Fitting an antibody to the surface of an acyl carrier protein

The target, an acyl carrier protein from Pseudomonadota, poses a problem of mixed chemistry. Its site sets exposed nonpolar side chains among acidic and basic residues and a stretch of open backbone. A binder must cover the nonpolar surface without stranding a charge or a hydrogen-bonding group. Every structure and effect described here is computed and has no experimental confirmation.

Target sequence: MTIDIDELKNLILDAAEKEEPDGGISPDEVLFGEESRLDLDSIDALQISMAIQQRYGIRLSDSKETRRAMASLQSLAAFLSQ

Starting antibody Fv: VH: QVQLQESGPGLVKPSETLSLTCTVSGGSISDSYYIWGWIRQPPGKGLEWIGSIWQDWWPNYNPSLKSRVTISVDTSKNQFSLKMNSMTAADTAVYYCARESAAPGGALDLRILIWFDYWGQGTLVTVSS VL: QSALTQPPSVSGAPGQRVAISCTGSSAKTRGVLVIHWYQQLPRTAPKLLIYGNSNRPSGVPDRFSGSQSGTSASLVITGLQPEDEADYFCQSFDSIGLEYVFGTGTKVTVL

Here is the predicted structure of the unmutated complex.
């Protein structure tokens, strides 16, 4: 499966109802936590997971796997490509 | 079918910490599509949401209780727990754990699409000297 | 005060229709009201009755129905039966207070 990182970025922003921050989002930029510019909480992560299941048919079911996959656009795209 | 069971002490002294555990059977607490919550009901009164946790991510709390509440999970035991500090007589209530479900999809904020589909039987916690 | 107001009580004879209102503020719902309903029989835990305004989970009789208009929702019980005597709570999300809120509750009495 080929994953378009720009499509993935837009899916995340739409699911969390966020606008793209100034300068865009780098593929290795952290998505969650205090260092993130996106101000996402755990319910945003759940909503993103549901959007991923709907768009790509891939279920993020394991907690540690989900946290690693959602660290950045790059890590998430790599996880979804497996 | 998922079942939830609260456990913990029924009596707590004023100023002490309440500690309750919810044991989940017939389903996995690590299931990414469910949220796990605590709700309480003072005798003869309505329901108050305390807080909820998704997987082992950081919890969301009722803002009026946030300063004294901690919710956590133990995935190896398929359990989630409630700790509430500085208990007073006003905290006397039946405490319920519950599973939360959501309607995926659409443009709506997921938070308005979350409901409590399975409840434990509840455990009465009395705060008394 | 709670964002969701319900009448304290309603009553009806067996076989009759009762309706329970649940009213929220448009500011607290962002103009989008989605209400879930719970039945609490005496001395028991709440049980999901209706979710997403109008959906019945498996096992809930079709004499229970829900609807929504504006900032108000309604639970209707037709063909009222003695076992319907219970407390009924609505629930939604308060987008200003960032909390899940339950309505004030309605006691249904079967005459």

Numbering runs sequentially along each chain. Antibody residues are labelled VH or VL, and all others belong to the target. Each round mutates the best design so far, called the template, and is compared with it.

Round 1. Phenylalanine goes in place of VH Pro104, which rests on target Met50, and arginine in place of VL Ser95, which has no lasting contact. Predicted affinity rises, and the variant becomes the template. VH Phe104 spreads over Gln47, Met50 and Ala51. VL Arg95 forms salt bridges with Asp41 and Asp44, lies against Ile43 and hydrogen bonds to Gln47, while VH Arg111 gives up Asp44. Wider nonpolar cover and a cation beside the acids are both plausible gains, but their shares cannot be separated.

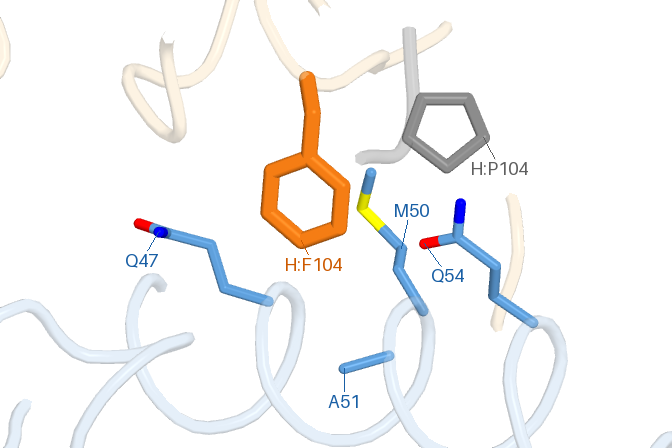
Phenylalanine (orange) in place of VH Pro104 (gray, old binder laid onto the new pose), with target Gln47, Met50, Ala51 and Gln54 in blue. The close-ups each come from a single predicted structure, whose polar contacts are dashed; the text counts only contacts that most of the models share.

Round 2. Proline goes in place of VH Ala107, a CDR-H3 residue with no regular hold on the target. The mutation is predicted to leave binding about unchanged, and the template stays. Proline also stays clear of the target, and the loop apparently tolerates its rigid ring.

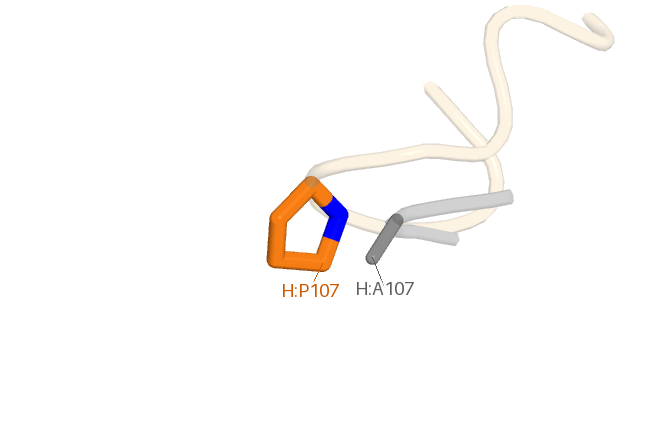
Proline in place of VH Ala107, with no target residue near enough to draw.

Round 3. Tyrosine goes in place of VH Ala102, which sits against target Met50. As far as predicted binding goes, the mutation is detrimental, and it is dropped. The ring reaches Leu46 as well as Met50, but VH Phe104 loses Ala51 and VH Ile112 loses Leu46. The extra bulk probably displaces neighbours that already cover this helix.

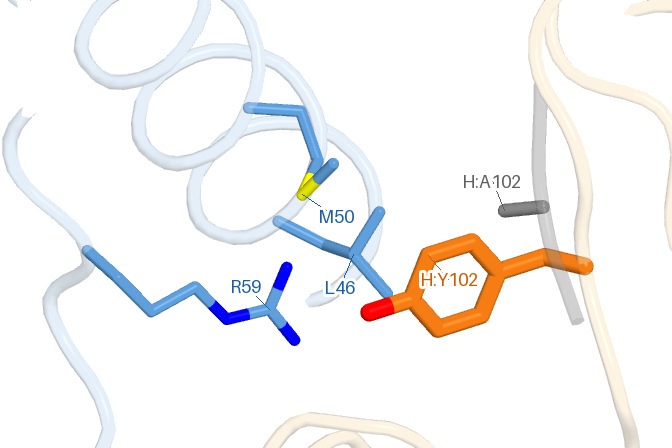
Tyrosine in place of VH Ala102, with target Leu46, Met50 and Arg59.

Round 4. Lysine goes in place of VH Leu110, which lies against target Asp14, and glycine in place of VL Phe93, which grazes Ile43. Computed affinity falls, so the template stands. The lysine only brushes Gln47, and the glycine touches nothing consistently. VH Arg111 gains a salt bridge with Glu17, but VH Phe104 and VH Ile112 both lose packing. Either mutation could be loosening CDR-H3.

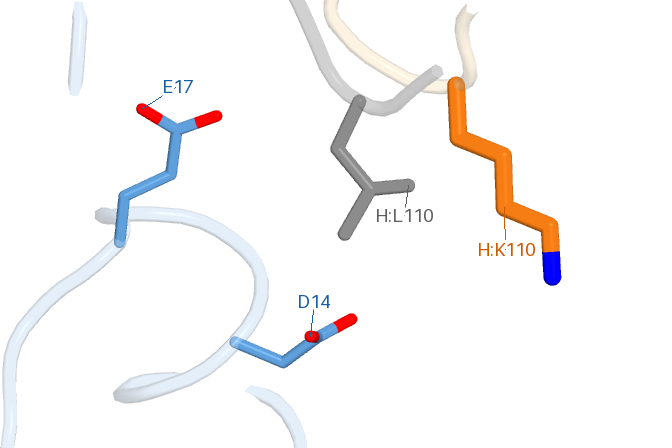
Lysine in place of VH Leu110, with target Asp14 and Glu17.

Round 5. Glutamine goes in place of VH Asp31, the salt-bridge partner of target Arg59, and arginine in place of VH Ser32, which hydrogen bonds to the Leu60 backbone. The pair weakens predicted binding and is set aside. The glutamine finds no partner, and the new arginine presses against Arg59. Trading attraction for repulsion is a likely cause, although neither mutation is isolated here.

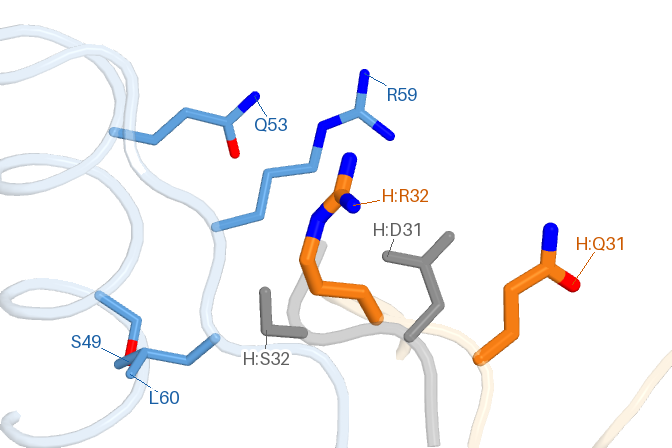
Glutamine in place of VH Asp31 and arginine in place of VH Ser32, with target Ser49, Gln53, Arg59 and Leu60.

Round 6. Methionine goes in place of VH Tyr33, which hydrogen bonds to target Gln53 and packs against it and Arg59. Tryptophan goes in place of VH Ile114, at the edge of Ile43. For modelled binding the combination is strongly detrimental, and it is discarded. Methionine reaches Met50 and tryptophan reaches Leu46, but the tyrosine's contacts vanish and VH Ile112 leaves Ile43. Lost polar bonding, crowding, or both may be responsible.

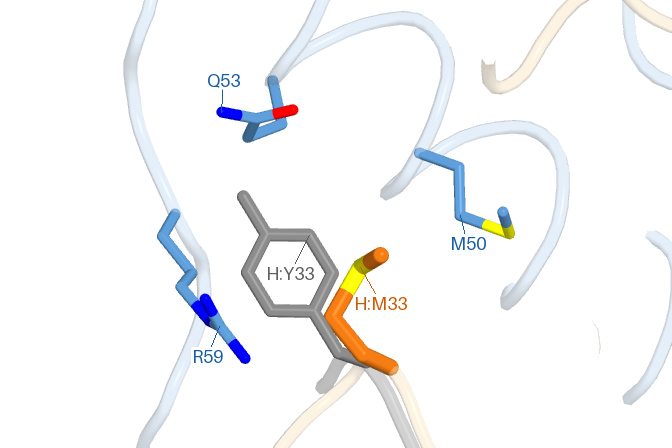
Methionine in place of VH Tyr33, with target Met50, Gln53 and Arg59.

Round 7. Leucine goes in place of VH Trp54, whose ring lies across target Ala45, Leu46, Ser49 and Thr66. Predicted affinity goes up, and this variant is the new template. Leucine merely skims Ser42 and Leu46, and VH Asp56 loses its salt bridge with Arg67. However, VH Ser32 gains hydrogen bonds to the backbone of Asp62 and Ser63, and VH Ser30 pairs with the Ser63 backbone. The smaller side chain seems to let CDR-H1 settle against the target, so a residue with many contacts can still be an obstacle.

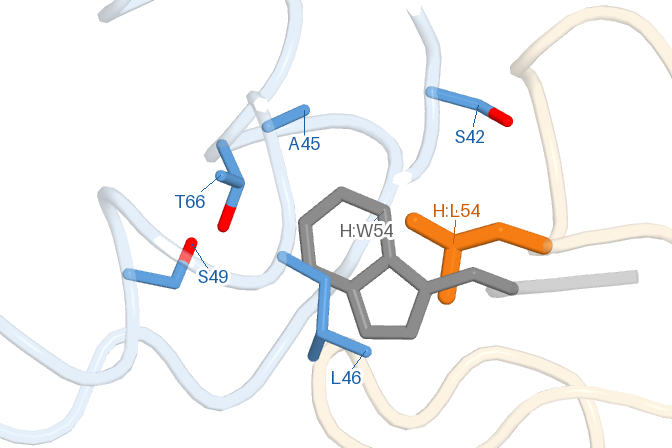
Leucine in place of VH Trp54, with target Ser42, Ala45, Leu46, Ser49 and Thr66.

Round 8. Proline again goes in place of VH Ala107, which now grazes target Gln54. The mutation leaves computed binding much as it was and is not adopted. Proline makes the same glancing contact, as suits a peripheral position.

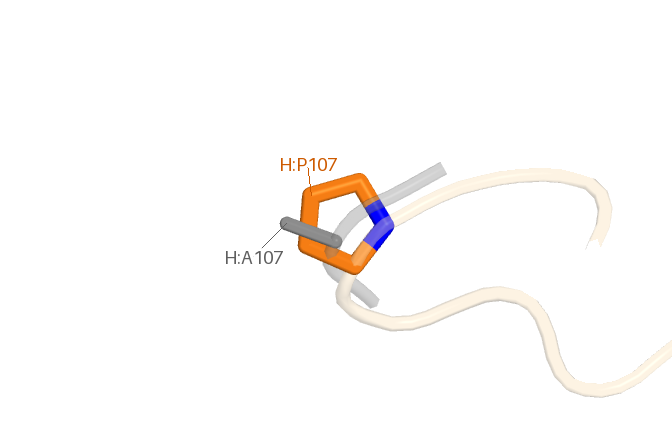
Proline in place of VH Ala107, with no target residue within drawing range.

Round 9. Threonine goes in place of VH Ile112, which nestles among target Ile43, Leu46, Gln47 and Met50. In terms of predicted binding the mutation is severely detrimental, and the template is kept. Threonine holds none of these contacts, and VH Ser32 loses its bonds to Asp62, Ser63 and Thr66. A shorter, polar side chain probably cannot fill this largely nonpolar patch, and the disturbance appears to spread across the interface.

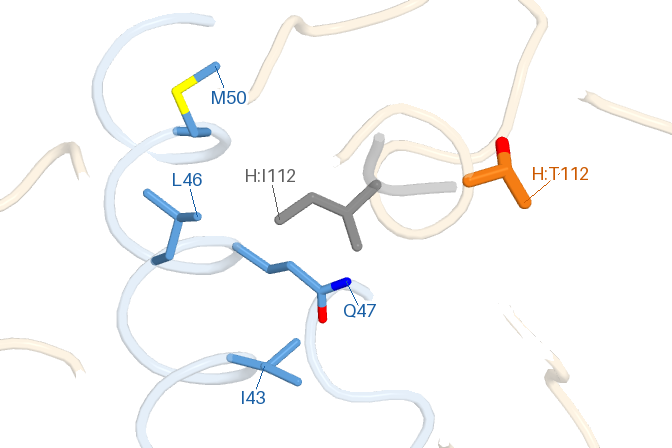
Threonine in place of VH Ile112, with target Ile43, Leu46, Gln47 and Met50.

Round 10. Serine goes in place of VH Trp58, which lies on target Phe32 and Asp41, and leucine in place of VH Ile112, on the patch around Leu46. Predicted affinity drops steeply, and the pair is rejected. The variant has no reliable pose from which to read contacts. Removing an aromatic ring or changing the branching of an aliphatic side chain could each spoil the fit.

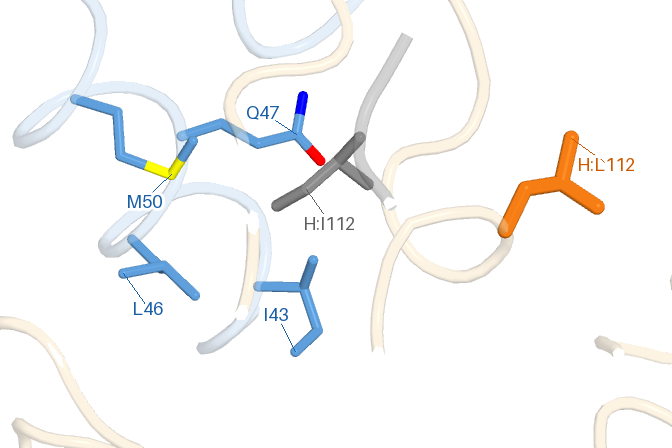
Leucine in place of VH Ile112, laid onto the earlier design's pose, with target Ile43, Leu46, Gln47 and Met50.

Round 11. Arginine goes in place of VH Tyr33, which now lies against target Ser49, Met50, Arg59 and Leu60 and bonds to the Leu60 backbone. Isoleucine goes in place of VH Leu110, which skims Gln47 and Gln54, and tyrosine in place of VL Arg95, the partner of Asp41 and Asp44. Together they greatly weaken predicted binding, and none is kept. The complex cannot be modelled with confidence. Placing a cation near Arg59 while withdrawing one from the acids may contribute, but this is conjecture.

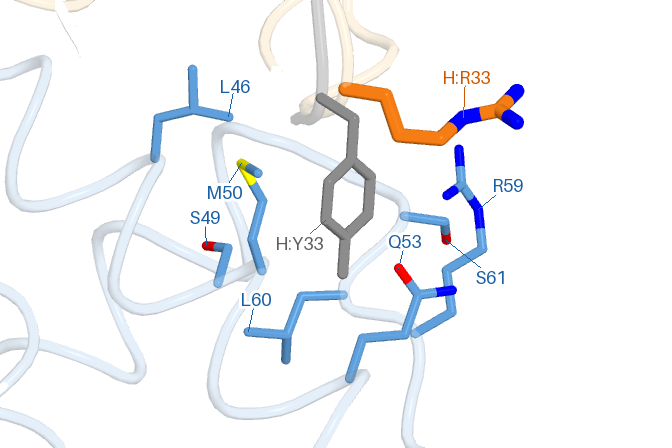
Arginine in place of VH Tyr33, laid onto the earlier design's pose, with target residues including Ser49, Met50, Arg59 and Leu60.

Round 12. Serine goes in place of VH Ala103, on the fringe of target Met50. As far as computed binding goes, the mutation is neutral, so the template remains. Serine touches Met50 just as lightly, and its hydroxyl is presumably too exposed to matter.

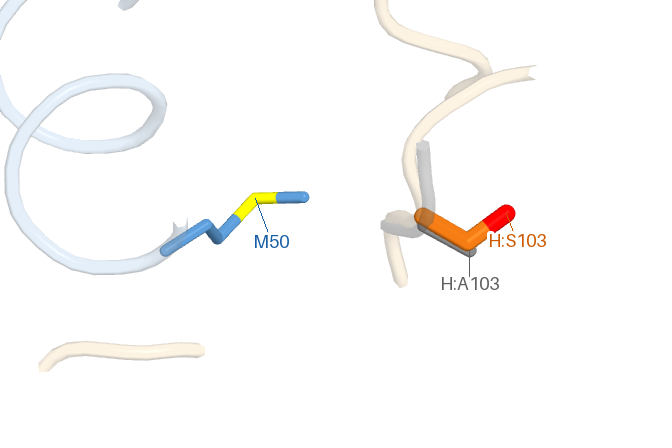
Serine in place of VH Ala103, with target Met50.

Round 13. Glutamate goes in place of VH Trp57, which spans target Phe32, Ser42, Ala45, Arg67 and Met70. Leucine goes in place of VH Phe104, which covers Gln47, Met50 and Ala51. Predicted affinity is essentially flat, and the template is unchanged. Glutamate touches only Arg67, leucine keeps Gln47 and Met50, and VH Ser32 loses hydrogen bonds. VH Trp58 picks up Ser42 and Ala45, which may compensate, but the contacts do not fully explain why so much loss is tolerated.

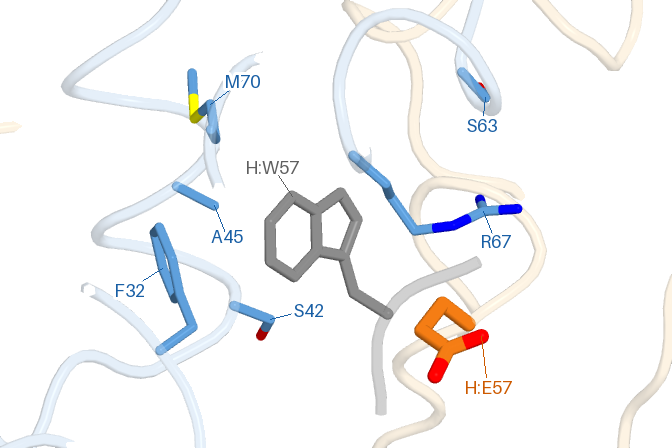
Glutamate in place of VH Trp57, with target residues including Phe32, Ala45, Arg67 and Met70.

Round 14. Glycine goes in place of VH Gln55, which packs against and hydrogen bonds to target Ser63. Proline goes in place of VH Ala107, near Gln54, and serine in place of VH Leu108, which has no stable contact. The set strengthens predicted binding and becomes the template. Glycine scarcely touches Ser63, but the VH Asp56 backbone now bonds to it, and VH Trp57 gains Thr66. The proline and serine stay off the target. Glycine may let CDR-H2 fit more closely, and proline alone was neutral earlier, but no single mutation can be credited.

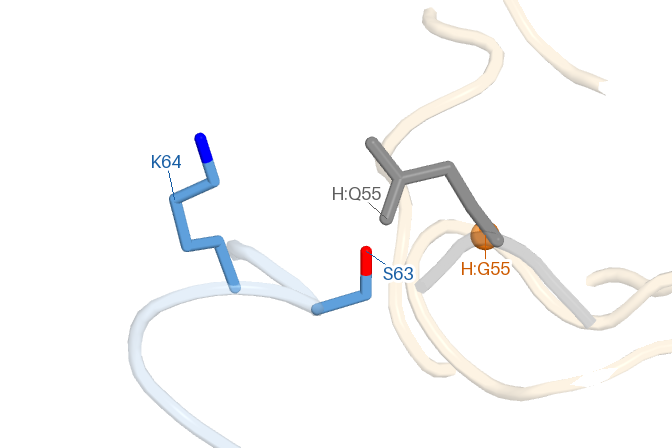
Glycine in place of VH Gln55, with target Ser63 and Lys64.

Round 15. Arginine goes in place of VH Ile114, which now packs against target Ile43. For predicted binding the mutation is highly detrimental, and it is not retained. Arginine hydrogen bonds to Gln47, but VH Ile112 and VL Arg95 both lose Ile43. A long, charged side chain apparently breaks up the packing there, and the tryptophan of round 6 may likewise have been too large.

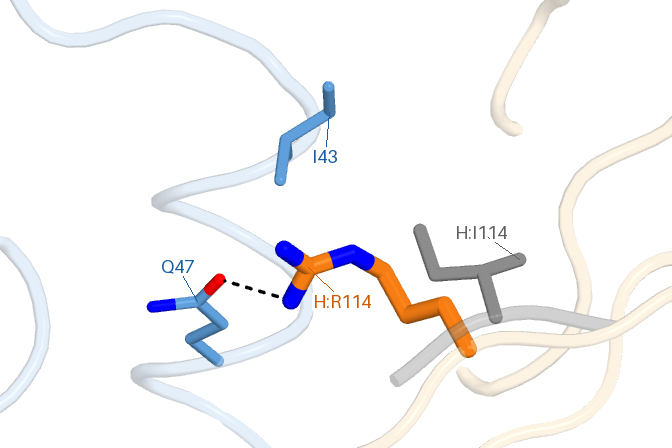
Arginine in place of VH Ile114, with target Ile43 and Gln47.

Round 16. Arginine goes in place of VH Ser32, which hydrogen bonds to target Thr66 and the backbone from Leu60 to Ser63. Computed affinity falls sharply, and the template stays. Arginine keeps the backbone pairing with Ser61 and lies against Ser61, Ser63 and Thr66, but the other bonds disappear, as does one from VH Ser30 to Ser63. The space is probably too tight for so large a residue.

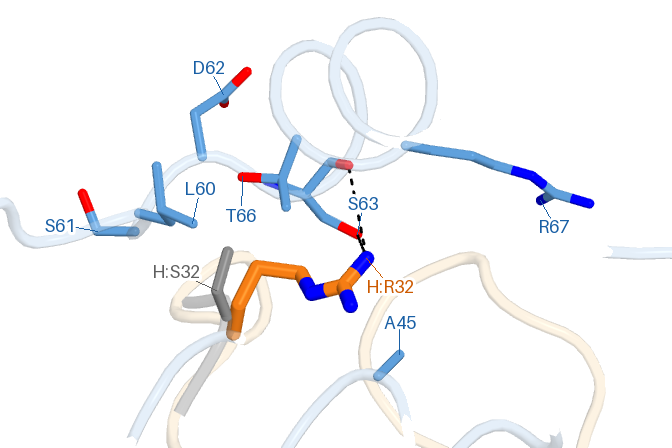
Arginine in place of VH Ser32, with target residues including Leu60, Ser61, Asp62, Ser63 and Thr66.

Round 17. Proline goes in place of VH Ser32, with its bonds along the same target loop, and asparagine in place of VL Arg95, which bridges Asp41 and Asp44. The pair leaves predicted binding about the same and is not carried forward. Proline packs from Leu60 to Ser63, asparagine loses touch with the target, and VL Leu98 gains Asp41. Compactness may therefore matter more than a hydroxyl at VH position 32. The salt bridges also look dispensable here, unless one mutation masks the other.

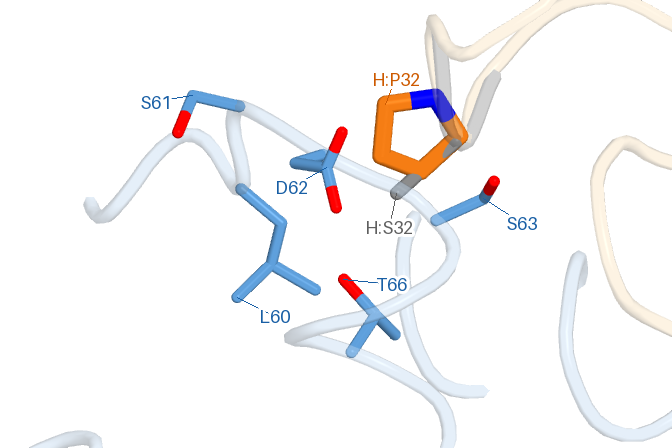
Proline in place of VH Ser32, with target Leu60, Ser61, Asp62, Ser63 and Thr66.

Round 18. Serine goes in place of VH Ile35, which rests on target Leu46, and phenylalanine in place of VH Trp57, which reaches from Phe32 to Met70. Isoleucine goes in place of VH Ala103, beside Met50. As far as modelled binding goes, the set is strongly detrimental, and the template holds. Serine leaves Leu46, phenylalanine touches only Ser63 and Arg67, isoleucine still just grazes Met50, and VH Asp56 loses bonds to Lys64 and Arg67. Since round 13 tolerates losing the tryptophan, uncovering Leu46 is a reasonable but unproven suspect.

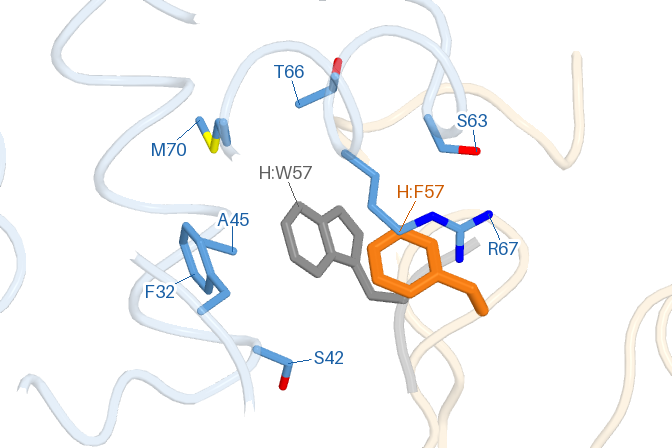
Phenylalanine in place of VH Trp57, with target residues including Phe32, Ser63, Arg67 and Met70.

The best design is the template from round 14. It carries VH Leu54, Gly55, Phe104, Pro107 and Ser108, with VL Arg95. It is predicted to bind far better than the starting antibody, through a confidently modelled interface.

Final sequence: VH: QVQLQESGPGLVKPSETLSLTCTVSGGSISDSYYIWGWIRQPPGKGLEWIGSILGDWWPNYNPSLKSRVTISVDTSKNQFSLKMNSMTAADTAVYYCARESAAFGGPSDLRILIWFDYWGQGTLVTVSS VL: QSALTQPPSVSGAPGQRVAISCTGSSAKTRGVLVIHWYQQLPRTAPKLLIYGNSNRPSGVPDRFSGSQSGTSASLVITGLQPEDEADYFCQSFDRIGLEYVFGTGTKVTVL

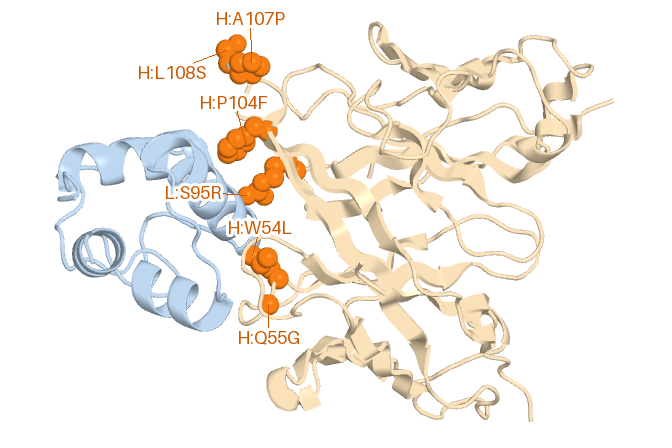
The final complex, with the target pale blue, the binder pale orange and the side chains that differ from the start as orange spheres.

The predictions favor, first, well-fitted nonpolar cover for target Ile43, Leu46 and Met50. Isoleucines at VH 112 and 114 have the clearest support, joined by VH Ile35, a small residue at VH 102, and phenylalanine or perhaps leucine at VH 104. Second, they favor a close approach to the target backbone from Leu60 to Ser63, with a compact residue at VH 32 and leucine rather than tryptophan at VH 54. The best design also meets Arg59 with VH Asp31 and Tyr33, covers Phe32 with VH Trp57 and Trp58, and pairs Asp41 and Asp44 with VL Arg95. These are tested only in combinations, and VH Trp57 and VL Arg95 can each be replaced in some settings. The changes to avoid are polar or charged side chains at VH 112 and 114, bulk at VH 32, 54 or 102, and probably positive charge facing Arg59.